Student: The target is a MoaD/ThiS family protein from Methanothrix sp.: MRIRLRSFGSLRRYLGRDLMIEIDEGSLLRDVLLSLPEHERLLDGLKIRDDIYVLVNGRSVSDINTALNDGDEISIVPAIIGG

The starting binder is an antibody Fv: VH: QVQLQQSGPGLVKPSGTLSLTCAVSGASIDDAIVWSWVRQSPGRGLEWIGGILFSERTDYSPSLKSRVTMSVDQPKNQFSLHLTSVTAADTAVYYCARTGDEFAYWGQGTLVTVSS VL: DIQLTQSPSSLSVSVGDRVTITCRASQAIRKNLAWYQQKPGKAPKLLLYAASNLASGVPSRFSGSGSGTDFTLTISSLQPEDFATYYCQHGLLTTFFGGGTKVEIK

What does the site look like?

Tutor: All structures and binding outcomes here are computed, not measured. Numbering runs sequentially along each chain, without an antibody scheme.

The target's strands expose Phe8, Tyr53 and Val77, covered by heavy-chain Leu53 and Phe54 and light-chain Leu92. Heavy-chain Glu56 forms salt bridges with target Arg6, Arg12 and Arg17, and heavy-chain Arg57 with target Glu73. Light-chain Arg30 and Thr94 hydrogen-bond to the target's backbone.

Student: Suppose heavy-chain L53E+F54Y+G100A is introduced. What happens to binding?

Tutor: It probably weakens, so the start remains the parent sequence. The variant has no reliable pose. Heavy-chain Leu53 and Phe54, in CDR-H2, rest on target Phe8 and Val77, where a charge and a hydroxyl may be unwelcome, but the three effects cannot be separated.

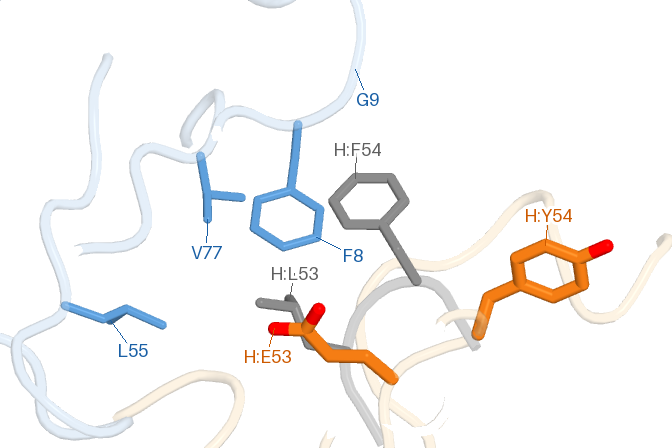
Heavy-chain L53E+F54Y overlaid on the parent pose near target Phe8 and Val77, with old side chains gray, new ones orange and target residues blue. Here and below, any dashes link polar atoms that lie close in one sampled model; the description keeps to bonds found in a majority of the models.

Student: Tell me plainly whether heavy-chain E56Q+D101T with light-chain L93Q helps or harms.

Tutor: Harms, by prediction, and the pose is uncertain. Neutral glutamine cannot keep the salt bridges of heavy-chain Glu56, which may explain the loss. The other two positions only graze the target in the parent sequence.

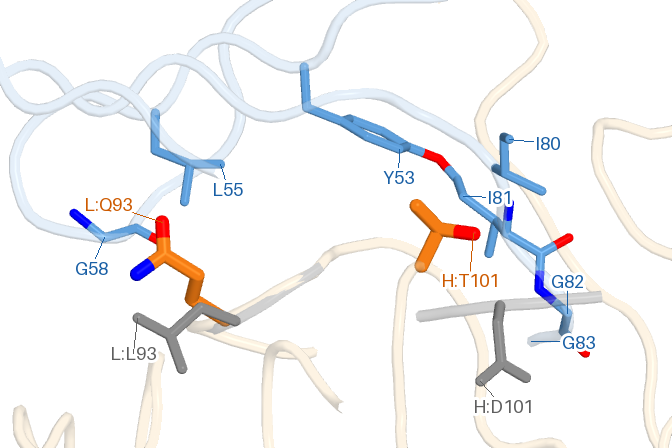
Heavy-chain D101T and light-chain L93Q overlaid on the parent pose near target Leu55, Gly58 and Ile80.

Student: Is it correct that light-chain N32E outperforms the parent sequence?

Tutor: Correct; it is predicted to bind far better. This CDR-L1 residue still lies against target Tyr53 and now hydrogen-bonds to target Ser60, perhaps through glutamate's longer reach. Although light-chain Arg30 loses its packing against target Ile48, this becomes the parent sequence.

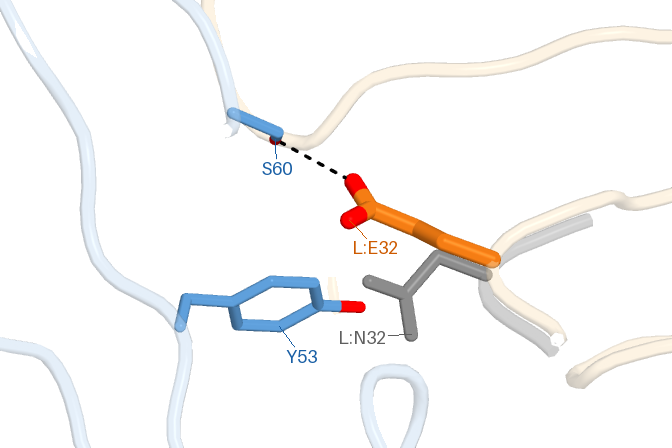
Light-chain N32E beside target Tyr53 and Ser60.

Student: What would heavy-chain E56R do?

Tutor: It would probably weaken binding greatly. Heavy-chain Glu56 pairs with the target's arginines and leans on its Phe8. No dependable pose emerges, but charge repulsion is a reasonable inference.

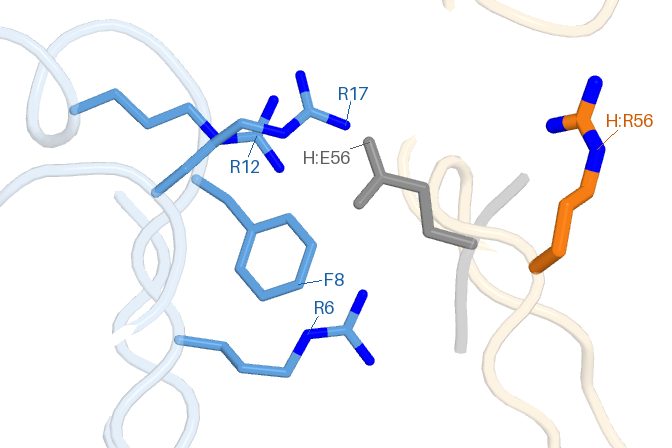
Heavy-chain E56R overlaid on the parent pose among target Arg6, Phe8, Arg12 and Arg17.

Student: Does heavy-chain E102D with light-chain R30L+L92R help or harm?

Tutor: It harms predicted binding badly, leaving the pose unresolved. Leucine cannot reproduce the hydrogen bonds from light-chain Arg30 to the backbone of target Ile48, Arg49 and Ile52. Light-chain Arg92 would also bring charge against target Tyr53, Leu55 and Val77. Either could matter; heavy-chain Glu102 has no steady contact to lose.

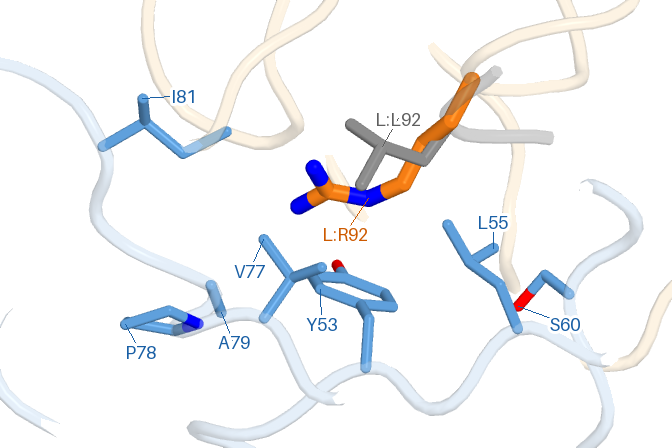
Light-chain L92R near target Tyr53, Leu55 and Val77.

Student: Does heavy-chain R57D with light-chain H90Y+L92W outperform the parent sequence?

Tutor: No; it is expected to underperform by a wide margin. With no trustworthy pose, I can only suggest that aspartate repels target Glu73, formerly a salt-bridge partner, or that the larger rings crowd CDR-L3.

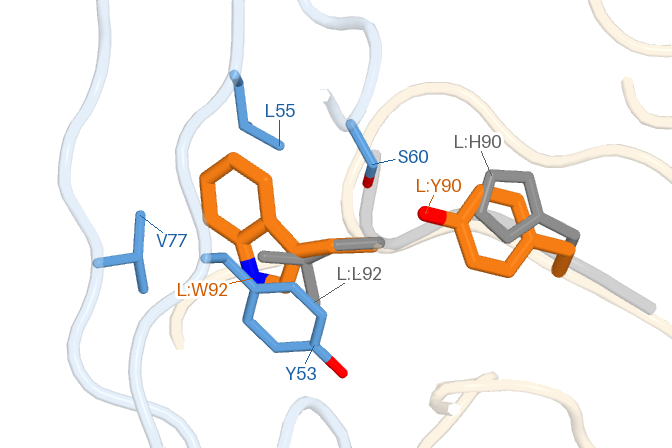
Light-chain H90Y+L92W overlaid on the parent pose near target Tyr53, Leu55 and Ser60.

Student: Suppose the next round brings light-chain G91F+L92Y.

Tutor: Binding probably weakens sharply, and the binder cannot be placed with confidence. Light-chain Gly91 skims target Ser60, while light-chain Leu92 fits against target Tyr53, Leu55 and Val77. There may be no room for two aromatic rings.

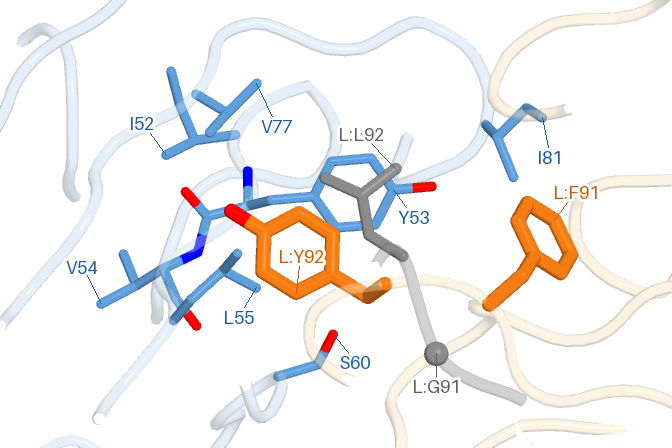
Light-chain G91F+L92Y overlaid on the parent pose near target Tyr53, Ser60 and Val77.

Student: Plainly, does light-chain E32W help or harm?

Tutor: Harms, and greatly, in the prediction. Tryptophan keeps contact with target Tyr53 and reaches Ile81, but gives up the hydrogen bond to target Ser60. Heavy-chain Leu53 also loses target Val77. The polar bond seems worth more here than added bulk.

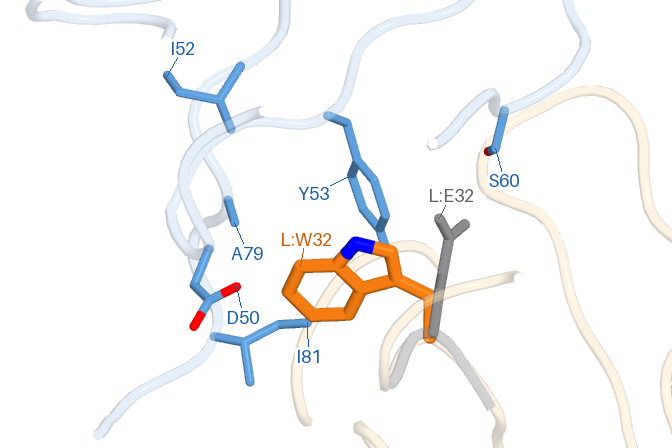
Light-chain E32W beside target Tyr53, Ser60 and Ile81.

Student: Is it fair to say heavy-chain R57K+D101N outperforms the parent sequence?

Tutor: Yes; predicted binding improves, and both mutations carry forward. Lysine preserves the salt bridge to target Glu73. Heavy-chain Asn101, in CDR-H3, brushes target Ile80, Ile81 and Gly82, where aspartate has no steady contact, while light-chain Leu92 loses a backbone hydrogen bond to target Ser60. These small changes do not clearly explain the gain.

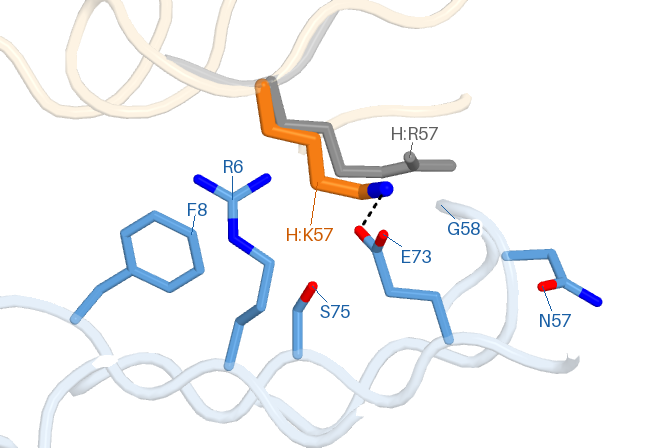
Heavy-chain R57K near target Arg6, Glu73 and Ser75.

Student: What happens if heavy-chain D59S is introduced?

Tutor: Probably little change at all, so the parent sequence stays. This CDR-H2 aspartate only grazes target Asn57 and Gly58, and serine makes no lasting contact. Light-chain Leu92 regains its bond to target Ser60 without evident benefit.

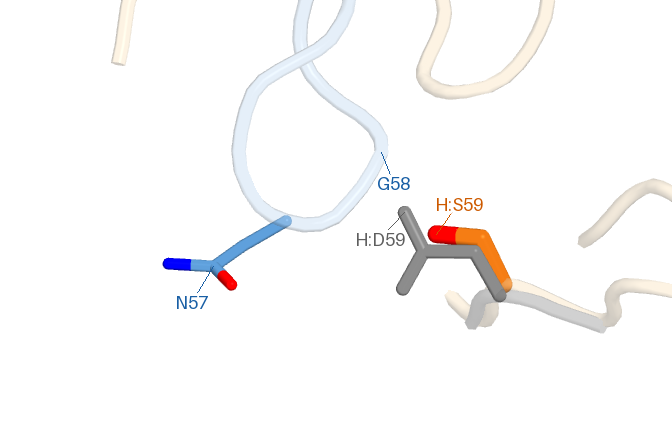
Heavy-chain D59S beside target Asn57 and Gly58.

Student: Does heavy-chain A32E+D59S with light-chain L92I help or harm?

Tutor: It helps predicted binding, and this becomes the parent sequence. Light-chain Ile92 holds target Tyr53 and Val77 and adds Leu55, while heavy-chain Glu32 lightly touches target Gly9 and Ile80. Heavy-chain Phe54 now meets target Ile80, heavy-chain Asn101 bonds to that residue's backbone, and heavy-chain Lys57 reaches target Ser75. Since heavy-chain D59S alone changes little, the other mutations are likelier contributors, though neither is isolated.

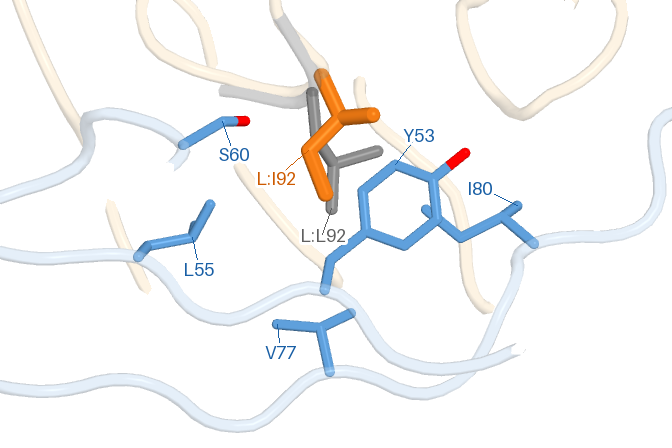
Light-chain L92I beside target Tyr53, Leu55 and Val77.

Student: Does heavy-chain F54M with light-chain R30G+L93Y beat that parent sequence?

Tutor: No; it is predicted to fall far short, with no settled pose. Glycine removes the arginine side chain that grips the target's backbone, methionine replaces a ring lying on target Phe8, Val77 and Ile80, and tyrosine may crowd target Leu55. Any of these could contribute.

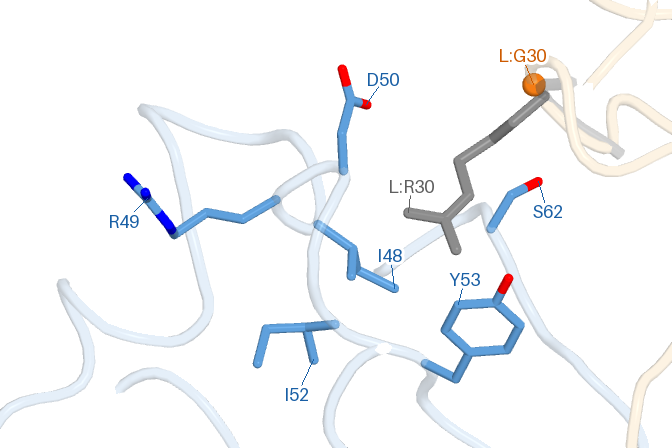
Light-chain R30G overlaid on the parent pose near target Ile48, Arg49 and Ile52.

Student: Suppose heavy-chain L53P+E56S comes with light-chain E32W.

Tutor: Binding likely becomes much weaker. The pose is uncertain, but the two glutamates' links to target Arg6, Arg12 and Ser60 are presumably lost. Proline may also distort CDR-H2 where leucine covers target Phe8 and Val77.

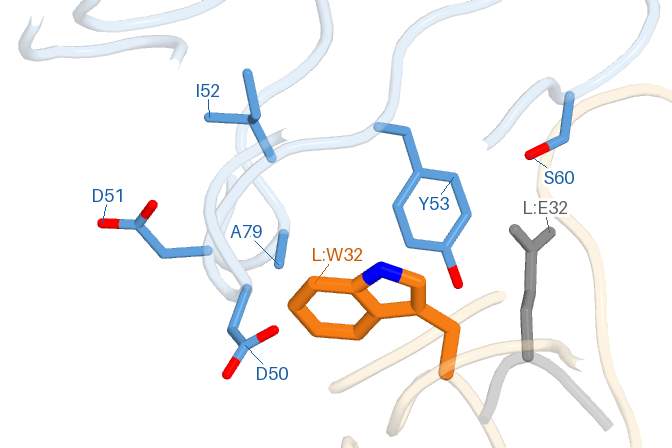
Light-chain E32W near target Asp50, Tyr53 and Ser60.

Student: Tell me whether heavy-chain I33F+F54I+R98I helps or harms.

Tutor: It harms modelled binding severely, and the pose shifts. Heavy-chain residue 33, in CDR-H1, leaves target Ile80; heavy-chain residue 54 leaves target Phe8, Val77 and Ile80; and heavy-chain residue 98 loses its faint contact with target Gly83. Heavy-chain Glu56 also parts from target Arg6. New contacts, including a salt bridge from heavy-chain Glu32 to target Arg12, apparently cannot compensate.

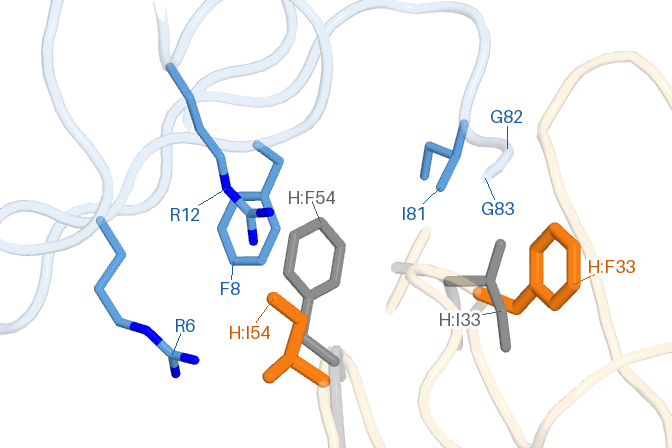
Heavy-chain I33F+F54I near target Arg6, Phe8 and Gly82, with the old binder overlaid on the new pose.

Student: Is it correct that heavy-chain I33A+T58I+E102N outperforms the parent sequence?

Tutor: Correct; predicted binding is far better, and all three mutations are kept. Heavy-chain Asn102 rests against target Ile81 and hydrogen-bonds to the backbone of Gly82, which glutamate only brushes. Heavy-chain Ala33 retreats from target Ile80 while heavy-chain Phe103 gains contact there, so the smaller residue may make room for CDR-H3. Heavy-chain Asn101 adds target Tyr53 and Ala79, though heavy-chain Phe54 loses target Val77. Heavy-chain residue 58 has no steady contact either way. No single mutation can take the credit.

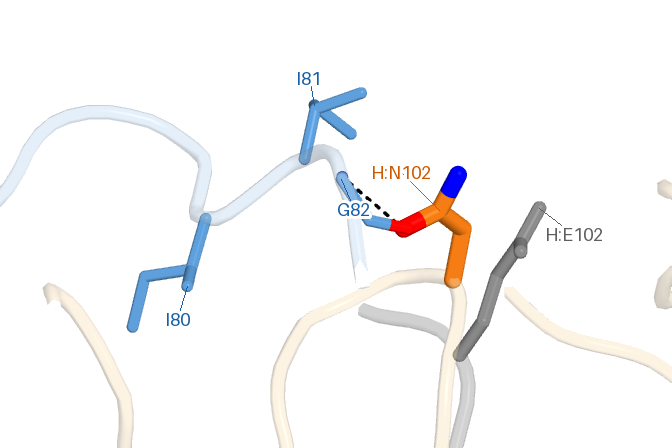
Heavy-chain E102N beside target Ile80, Ile81 and Gly82.

Student: Which design is best overall?

Tutor: The one from that round: VH: QVQLQQSGPGLVKPSGTLSLTCAVSGASIDDEAVWSWVRQSPGRGLEWIGGILFSEKISYSPSLKSRVTMSVDQPKNQFSLHLTSVTAADTAVYYCARTGNNFAYWGQGTLVTVSS VL: DIQLTQSPSSLSVSVGDRVTITCRASQAIRKELAWYQQKPGKAPKLLLYAASNLASGVPSRFSGSGSGTDFTLTISSLQPEDFATYYCQHGILTTFFGGGTKVEIK

It carries heavy-chain A32E+I33A+R57K+T58I+D59S+D101N+E102N and light-chain N32E+L92I. It is predicted to bind far better than the start, with a confidently modelled interface.

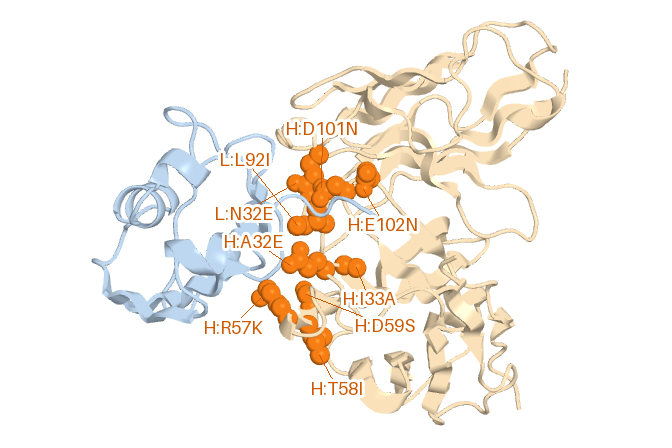
The final complex, with the target pale blue, the binder pale orange and side chains that differ from the start as orange spheres.

Student: So what does this target want from a binder?

Tutor: The predictions favor a closely fitted hydrophobic center: heavy-chain Leu53 and Phe54 over target Phe8, and an aliphatic residue such as light-chain Ile92 against target Tyr53, Leu55 and Val77. Beside it they favor complementary charges, with heavy-chain Glu56 facing target Arg6 and Arg12, and a basic heavy-chain residue 57 facing target Glu73.

Hydrogen bonds complete the modelled interface. Light-chain Glu32, reaching target Ser60, is the clearest single gain. Light-chain Arg30 and Thr94 hold exposed target backbone, and neutral heavy-chain Asn101 and Asn102 engage the target's tail from Ile80 to Gly82.

The predictions argue most directly against arginine at heavy-chain 56 and tryptophan at light-chain 32. Less certainly, since those mutations come in groups, they disfavor aromatic or charged residues at light-chain 92, removing light-chain Arg30, and disturbing the hydrophobic pair at heavy-chain 53 and 54.